The target was a resolvase/invertase-type recombinase catalytic domain-containing protein from Planococcaceae.

Target sequence: MTAQGQAALSLAEFDKSAMMDGIRSMIHEAAITGARLVFIVNEKLGTTREAIFIVTLLRLHGYEVKFHQEGISIKL

Starting antibody Fv: VH: EVKLEESGGGLVQPGGSMKLSCVASGFSIKLYIMNWVRQSPEKGLDWVAEIIPGLPNAVTHYAESVKGRFTISRDDSKNSVYLQMNNLRPEDTGIYYCTPLEPSSDYWGQGTLVTVSA VL: DVVMTQTPLSLPVSLGDQASISCRSSQSLLTSFGNTLLHWFLQKPGQSPKLLIYKVSNRASGVPERFSGSGSGTDFTLKISRVEAEDLGVYFCSQWNFESLTFGGGTKLEIK

A model of the two together, with the target as the first chain:
């Protein structure tokens, strides 16, 4: 995956990535336990570019996402 | 206080060009998808384009009716979004709004009027 | 492209009435994350549009409880339990599908 030249294709491909699958699983597990918030620490967000893609894709999927010093929060 | 201010509209002849600007204050557009939405009596609200935050080359999408004629861009250092409109047609007439269209950040400006008429 | 069809185009009411506005999409708005990306906007006379309901049934900040949204698949409804003067204006449904956004044609809520 290259973030330099094909951002539109990179977003679509990133949506199918193992990293996004992991986040989908975290959200699913939190939702079935009744949690209303998921927090993902910076260390799990990859590079700065990957973190922006993660937040962008989550917002496109309809989640409210906020940045914090230590990571991101996702309102379910 | 959050504000979005659209500017650059006016009267233009068919086939002409025009560039719209949107300046945000009170929040940073760097972290948000930004959109242009237009409104006319004939068509109601009509989404035009989006620009997604990201790498130096932001991701863009366009309504079919404007593809190839309009270009959305952003300058995060100026907290601004732009819409270059070329080969304008009468059906492009309307009030153009700049907005993130995101539930936690439902901000709209007052719009800027574009009139395409011979 | 996804086509959004609203009915009615005009909805005359008396204050205090219940109002109901229908929106139909040409295809499902459900995402792989289980969210349905159907939203409602209200535009009051002389104002910019404002988000009213997002993801079918979630009220935006400051939206009174008399507004409710429902639906699934391709059929959605916005209800106002007791119409007040401040509710008058044009209601739009919309969909987001990652590459485009489409609005319905609008429903004007007005006093008869």
């Amino acid at each position: 995956m290259t973030a330099q030249g094909q951002a539109a294709l990179s977003l679509a491909e990133f949506d199918k990535s193992a990293m996004m699958d992991g986040i989908r699983s975290m959200i699913h597990e939190a939702a079935i336990t009744g949690a209303r918030l998921v927090f993902i620490v910076n260390e799990k967000l990859g590079t700065t570019r990957e973190a922006i893609f993660i937040v962008t894709l989550l917002r496109l999927h309809g989640y409210e996402v906020k940045f914090h010093q230590e990571g991101i929060s996702i309102k379910l | 206080e959050v504000k979005l201010e659209e500017s650059g509209g006016g009267l233009v002849q068919p086939g002409g060009s025009m560039k719209l600007s949107c300046v945000a204050s009170g929040f940073s557009i760097k972290l948000y998808i930004m959109n242009w939405v237009r409104q006319s009596p004939e068509k109601g609200l009509d989404w035009v384009a989006e620009i997604i935050p990201g790498l130096p080359n932001a991701v863009t999408h366009y309504a079919e009716s404007v593809k190839g004629r309009f270009t959305i861009s952003r300058d995060d250092s100026k907290n601004s979004v732009y819409l270059q409109m070329n080969n304008l047609r009468p059906e492009d007439t309307g009030i153009y709004y700049c907005t993130p269209l995101e539930p936690s950040s439902d901000y709209w400006g007052q719009g800027t009027l574009v009139t395409v008429s011979a | 492209d996804v086509v959004m069809t609203q009915t009615p185009l005009s909805l005359p009411v008396s204050l205090g009435d219940q109002a109901s506005i229908s929106c139909r999409s040409s295809q499902s708005l459900l995402t792989s994350f289980g969210n349905t990306l159907l939203h409602w906007f209200l535009q009051k006379p002389g104002q910019s549009p404002k988000l009213l309901i997002y993801k079918v049934s979630n009220r935006a900040s400051g939206v009174p409880e008399r507004f409710s949204g429902s639906g699934s698949g391709t059929d959605f409804t916005l209800k106002i339990s007791r119409v007040e003067a401040e509710d008058l204006g044009v209601y739009f449904c919309s969909q987001w599908n990652f590459e485009s956004l489409t609005f319905g044609g609008g429903t004007k809520l007005e006093i008869k």

All structures, and all judgments of whether an edit strengthened, weakened or preserved binding, were computed rather than measured.

## Mutant 1

The first mutant combined L to F at position H:55, S to T at H:104, T to I at L:31 and F to Y at L:98. (H: and L: mark the binder's heavy and light chains, each numbered sequentially; target residues have no prefix.) The starting design could not be placed reliably on the target, so its contacts were unknown.

With these edits, the complex was predicted to be less stable. Placement remained uncertain, leaving no structural explanation, and the starting design stayed as the parent sequence.

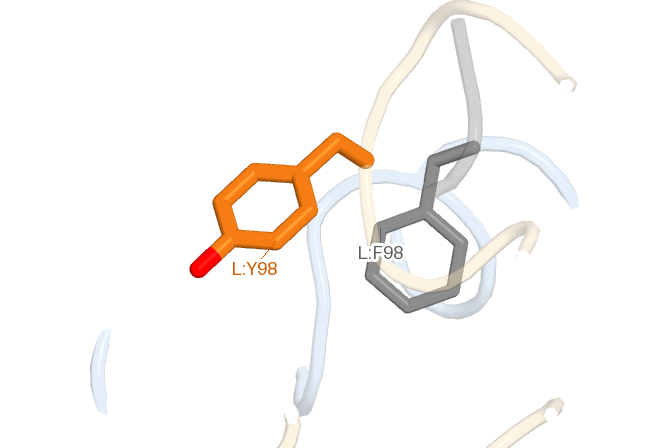
F to Y at L:98, with the old binder laid onto the new pose, the old side chain gray and the new orange; target residues, blue in close-ups, are too distant to appear here. These views use one predicted model apiece and draw its polar contacts as dashes; a bond that most other predictions lack is treated as absent in the text.

## Mutant 2

The edit was P to I at position H:56, in CDR-H2, where the proline's contacts were unknown. This mutant was predicted to bind more tightly and became the parent sequence. The isoleucine had no consistent target partner, so contacts did not explain the gain; removing proline may have freed the loop's backbone.

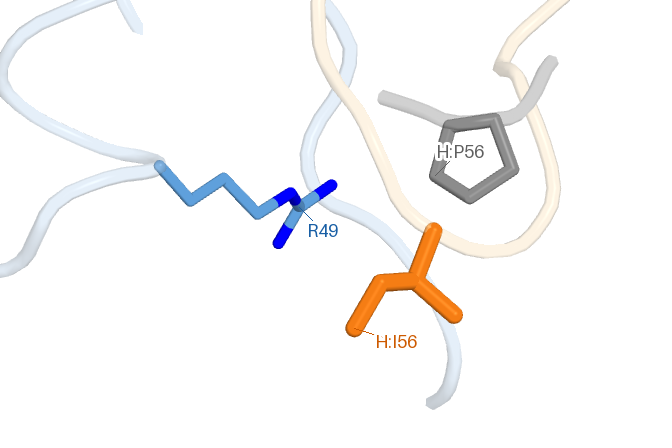
P to I at H:56, with target R49.

## Mutant 3

Next came S to E at position L:32, in CDR-L1. The serine hydrogen-bonded to the backbone of D15 and, through its own backbone, to R24. In the mutant, predicted binding was far weaker, and the edit was dropped. The binder no longer had a reliable placement, perhaps because a longer, negative side chain fitted poorly beside the acidic D15.

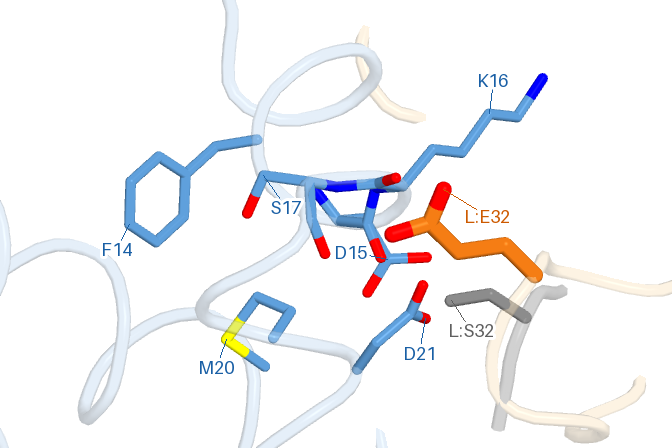
S to E at L:32, laid onto the earlier pose, with target residues including D15, K16 and D21.

## Mutant 4

This mutant carried L to T at position H:31, N to G at H:57, P to A at H:103 and L to R at L:101. H:L31, in CDR-H1, lay against F67 and bonded to R59 through its backbone. H:P103 grazed R59 and G62, and the other two had no regular partners.

The mutant was by far the stronger predicted binder, and all four edits were carried forward. H:T31 kept the old contacts, adding packing on I52 and another hydrogen bond to R59, as suits a side chain with both a methyl and a hydroxyl. L:R101 only brushed L60, while H:G57 and H:A103 made no lasting contact. The binder also shifted, bringing H:I56 onto I52 and F53. Both the threonine and the shift plausibly helped, but no edit was isolated.

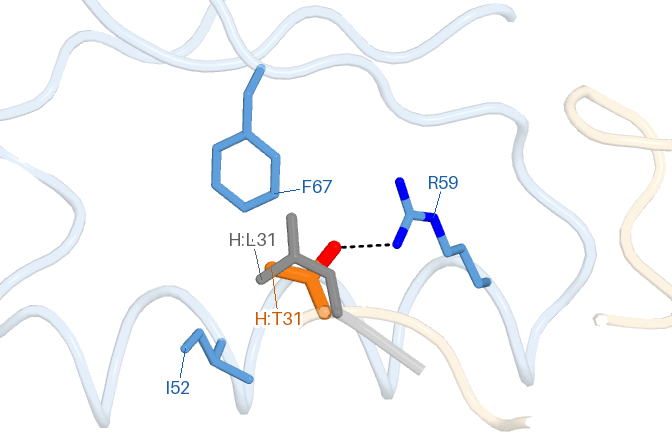
L to T at H:31, with target I52, R59 and F67.

## Mutant 5

The edit L to H at position H:101 replaced a CDR-H3 residue with no steady partner. Predicted binding went up, and the histidine joined the parent sequence. It packed against R59 and L60 and hydrogen-bonded to the R59 backbone. A ring able both to pack and to make polar contacts probably suited this helix better than leucine did.

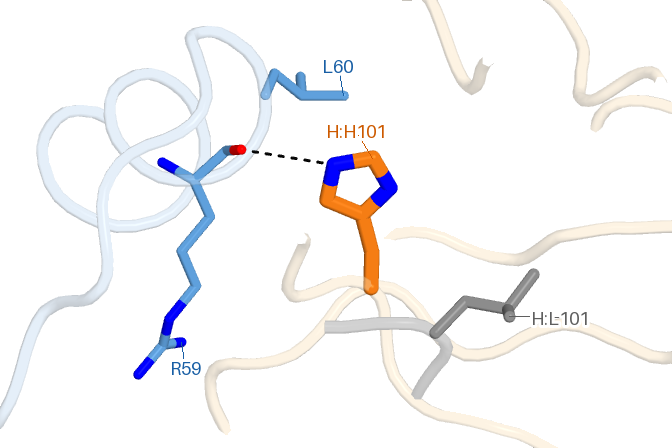
L to H at H:101, with target R59 and L60.

## Mutant 6

Here T to Y at position H:31 accompanied I to D at H:56. The threonine touched I52, F67 and R59; the isoleucine lay against L11, I52, F53 and T56. With both edits, the modelled complex was far less stable, and neither was kept.

H:Y31 lacked the threonine's side-chain bond to R59. H:D56 formed a salt bridge with R49 but gave up all the isoleucine's packing, suggesting that a charge pair was poor compensation for covering a largely hydrophobic patch.

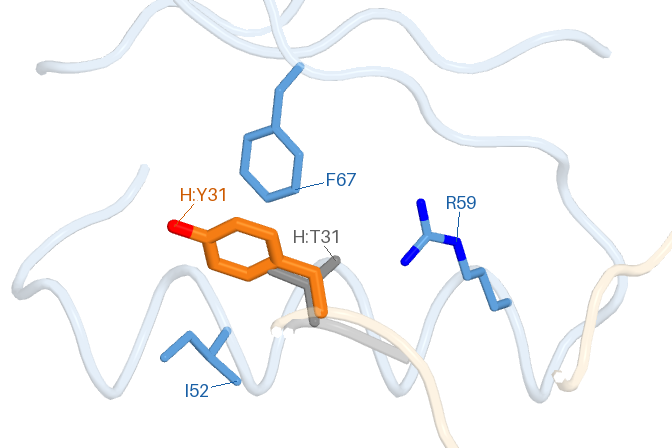
T to Y at H:31, with target I52, R59 and F67.

## Mutant 7

S to E at position L:32 came up again, now in a parent sequence whose serine bonded to R24 through both backbone and side chain. The mutant was predicted to bind far less tightly and was discarded. Glutamate made a salt bridge with R24 but sat near the negative D15, and neighboring L:T31 lost its hold on H61. Repulsion and a disturbed loop probably outweighed the new attraction.

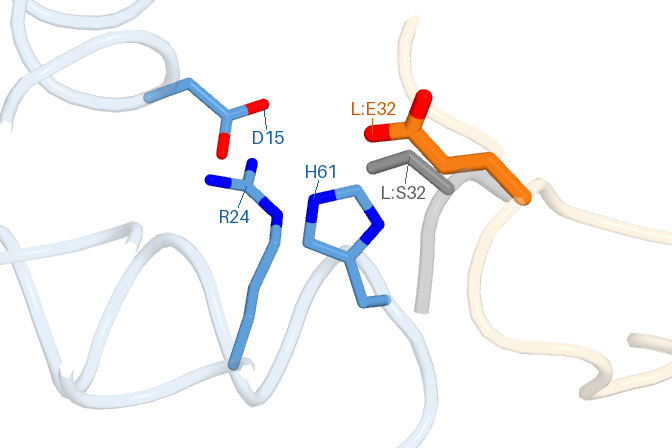
S to E at L:32, with target D15, R24 and H61.

## Mutant 8

The edits were I to Y at position H:52 and K to N at L:55. The isoleucine touched L11, while the lysine, in CDR-L2, rested on G62 and bonded to its backbone. Computed binding was stronger in this mutant, which became the parent sequence.

H:Y52 still touched L11, and L:N55 kept the bond to G62. Elsewhere, H:E102 gained packing on R59 and a bond to the V65 backbone, and lost a close like-charge approach to E64. L:F33 gained a backbone bond to Y63, although two other CDR-L1 hydrogen bonds disappeared. The benefit may have been indirect and could not be assigned to either edit.

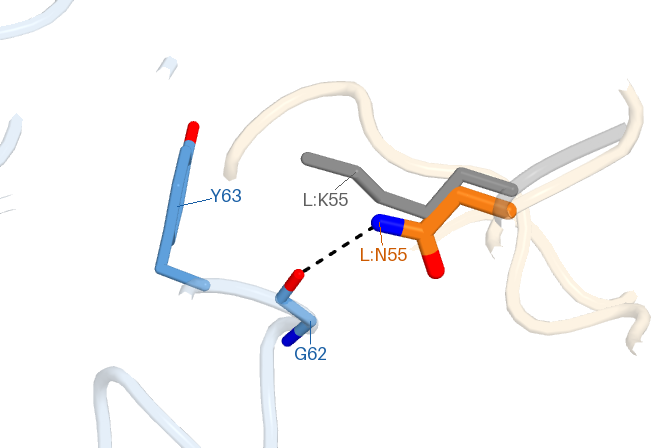
K to N at L:55, with target G62 and Y63.

## Mutant 9

This mutant combined T to I at position H:31, I to L at H:56, S to P at L:32 and F to Y at L:98. H:T31 and L:S32 hydrogen-bonded to R59 and R24, respectively. H:I56 covered I52, F53 and T56, and L:F98, in CDR-L3, touched D15, L57, L60 and H61.

It was much the weaker predicted binder and was set aside. H:L56 kept the same partners, and L:Y98 gained a bond to D15 while leaving H61. H:I31 and L:P32 lacked the hydroxyls that had bonded to the two arginines, a likely part of the cost.

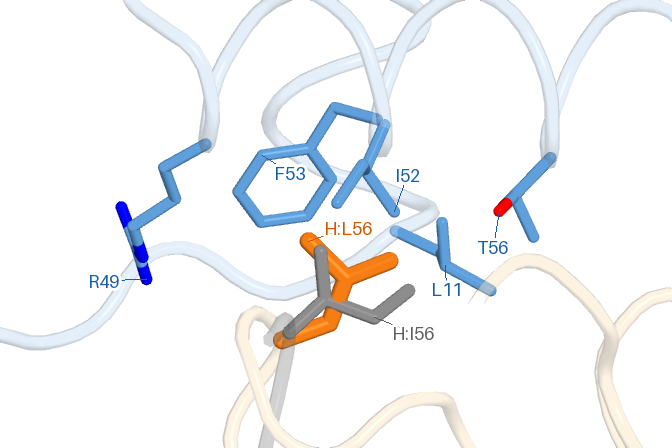
I to L at H:56, with target residues including I52, F53 and T56.

## Mutant 10

The edits were S to R at position H:104, T to I at L:31, S to H at L:32 and F to T at L:98. The first three had hydrogen-bonded to E64, H61 and R24, respectively, and the phenylalanine lay against D15, L57, L60 and H61. Predicted binding fell sharply, so the parent sequence stood.

H:R104 formed a salt bridge with E64, but both edited CDR-L1 residues lost steady contact, and L:T98 touched only L11, A12 and D15. The binder shifted, and CDR-H1 lost two bonds to R59. One salt bridge apparently could not offset such widespread losses.

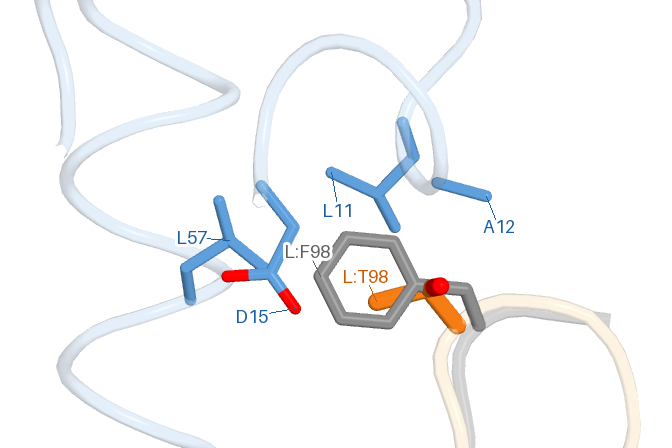
F to T at L:98, with the old binder laid onto the new pose, and target L11, A12, D15 and L57.

## Mutant 11

The lone edit, I to S at position H:56, removed the side chain covering I52, F53 and T56. The resulting complex was expected to be less stable, and isoleucine stayed. Serine reached only F53 and was probably too small and polar for this patch.

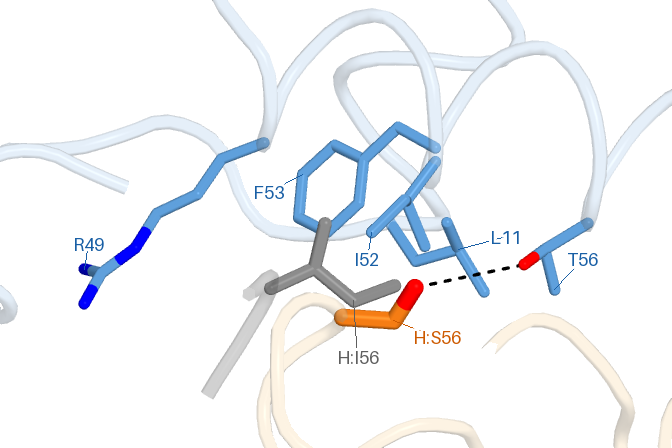
I to S at H:56, with target residues including I52, F53 and T56.

## Mutant 12

Y to F at position H:32 altered a CDR-H1 tyrosine that packed against R59 and hydrogen-bonded to it. The mutant was predicted to bind about as tightly as the parent sequence, which was retained. Phenylalanine preserved the packing without the bond, suggesting that this hydroxyl contributed little.

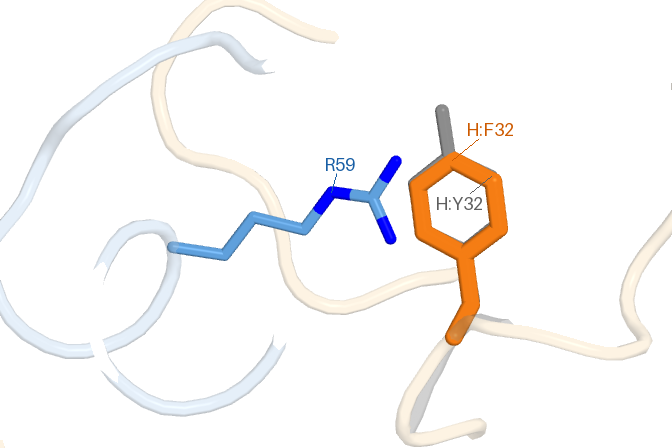
Y to F at H:32, with target R59.

## Mutant 13

Y to P at position H:32 was paired with P to I at H:53. The old residues contacted R59 and I52, respectively. In this mutant, modelled binding was far weaker, and both edits were dropped. H:I53 still met I52, but H:P32 scarcely reached R59. The binder shifted, and H:T31 lost its I52 packing and its side-chain bond to R59. Losing the aromatic ring, or reshaping two loops by adding and removing proline, could have been responsible.

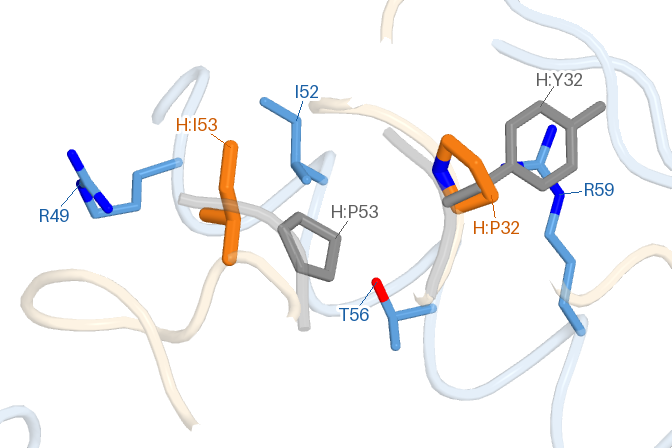
P to I at H:53 and Y to P at H:32, with target R49, I52, T56 and R59.

## Mutant 14

The edits were F to L at position L:33 and N to I at L:55. The CDR-L1 phenylalanine nestled among M20, R24, I27, L58, H61 and Y63, and the asparagine bonded to the G62 backbone. Against the parent sequence, this was a much weaker predicted binder, and it was not kept.

L:L33 reached only R24, H61 and Y63, while L:I55 touched G62 without the hydrogen bond. An underfilled pocket and a lost polar contact were both plausible causes.

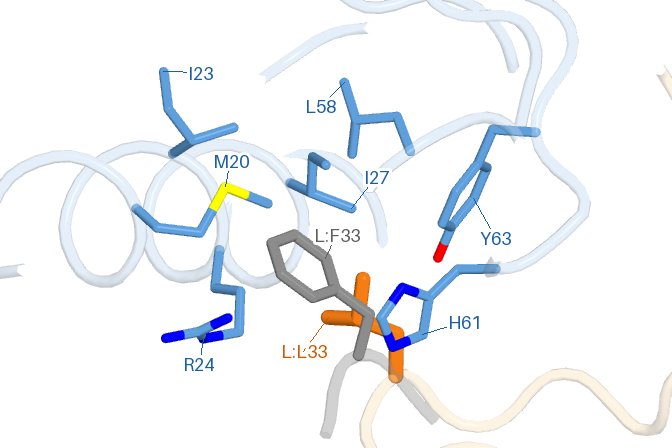
F to L at L:33, with target residues including M20, R24, I27, L58, H61 and Y63.

## Mutant 15

T to L at position H:31 and I to P at H:56 restored two starting residues, alongside H to F at H:101 and S to D at L:32. H:T31 had contacted I52, R59 and F67, and H:I56 had covered I52, F53 and T56. H:H101 touched L60, and L:S32 bonded to R24.

Predicted binding went down steeply, leaving the parent sequence unchanged. H:F101 packed on R59 and L60, but H:L31 lost I52 and one bond to R59, H:P56 had no steady partner, and L:D32 merely skimmed R24 and H61. Those losses probably added up.

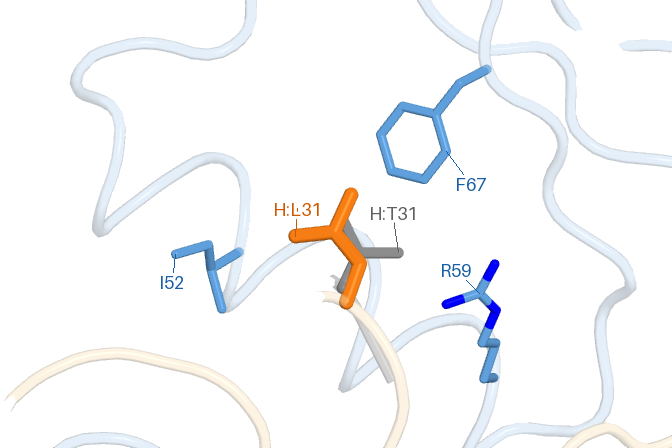
T to L at H:31, with target I52, R59 and F67.

## Mutant 16

This mutant carried Y to D at position H:32, Y to F at H:52, S to D at L:32 and L to G at L:37. The first three had contacted R59, L11 and R24, respectively; the leucine lightly touched L60, H61 and G62. With these edits, the complex was predicted to be far less stable, and none was adopted.

H:D32 traded packing for a salt bridge with R59, and H:F52 added contact with L60. L:D32 lost the R24 bond, and L:G37 made no regular contact. A loosened CDR-L1 or the missing ring at H:32 may have mattered most.

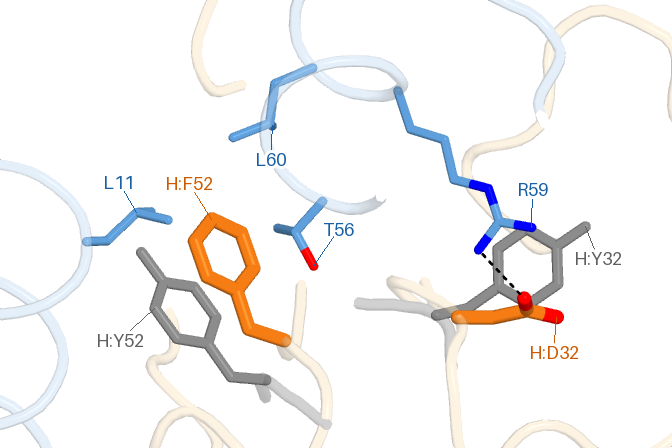
Y to F at H:52 and Y to D at H:32, with target L11, T56, R59 and L60.

## Mutant 17

L to F at position H:55, now tried alone, replaced a leucine resting on I52. The mutant was predicted to bind about as tightly as the parent sequence and did not replace it. Phenylalanine kept I52 and added packing on T48 and a backbone bond to R49, contacts that apparently brought little net benefit.

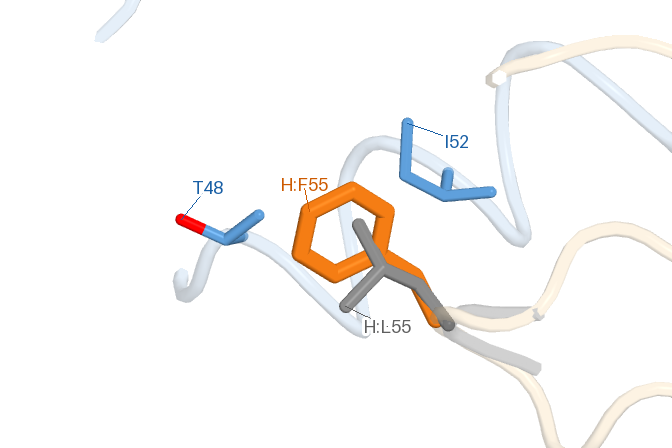
L to F at H:55, with target T48 and I52.

## The resulting design and what the target favors

Mutant 8 was the best design, with a confidently modelled interface and far better predicted binding than the start. It carried the edits from mutants 2, 4, 5 and 8.

Final sequence: VH: EVKLEESGGGLVQPGGSMKLSCVASGFSIKTYIMNWVRQSPEKGLDWVAEIYPGLIGAVTHYAESVKGRFTISRDDSKNSVYLQMNNLRPEDTGIYYCTPHEASSDYWGQGTLVTVSA VL: DVVMTQTPLSLPVSLGDQASISCRSSQSLLTSFGNTLLHWFLQKPGQSPKLLIYNVSNRASGVPERFSGSGSGTDFTLKISRVEAEDLGVYFCSQWNFESRTFGGGTKLEIK

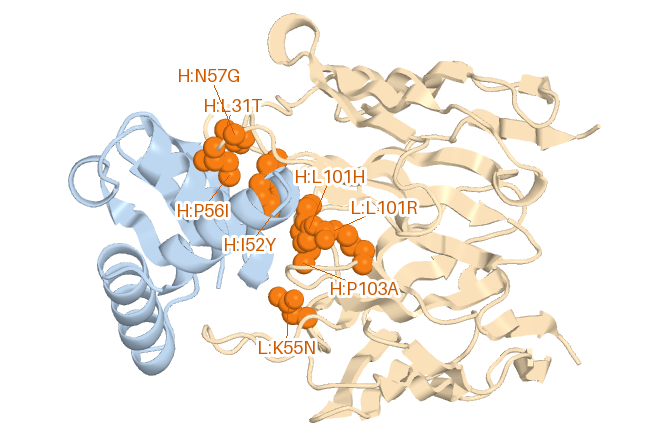
The whole final complex, with the target pale blue, the binder pale orange and side chains that differ from the start as orange spheres.

On the heavy chain, the predictions favored isoleucine at H:56 over the target's I52, F53 and T56, and histidine at H:101 beside L60, each supported by single edits. Around R59 they favored threonine at H:31 and an aromatic ring at H:32, though that evidence came largely from combined edits. H:E102 supplied a salt bridge to R59 but was never varied. Phenylalanine was tolerated at H:32 and H:55.

On the light chain, they favored a small, neutral serine at L:32 beside R24. Combined edits also pointed to phenylalanines at L:33 and L:98 for broad packing, threonine at L:31 for bonding to H61, and asparagine at L:55, which arrived together with tyrosine at H:52, for bonding to G62.

The predictions argued against acidic residues at L:32 and against proline or small polar residues at H:56. Less directly, they disfavored removing the rings at H:32, L:33 and L:98. They consistently preferred the existing packing and hydrogen bonds to a new salt bridge gained at their expense.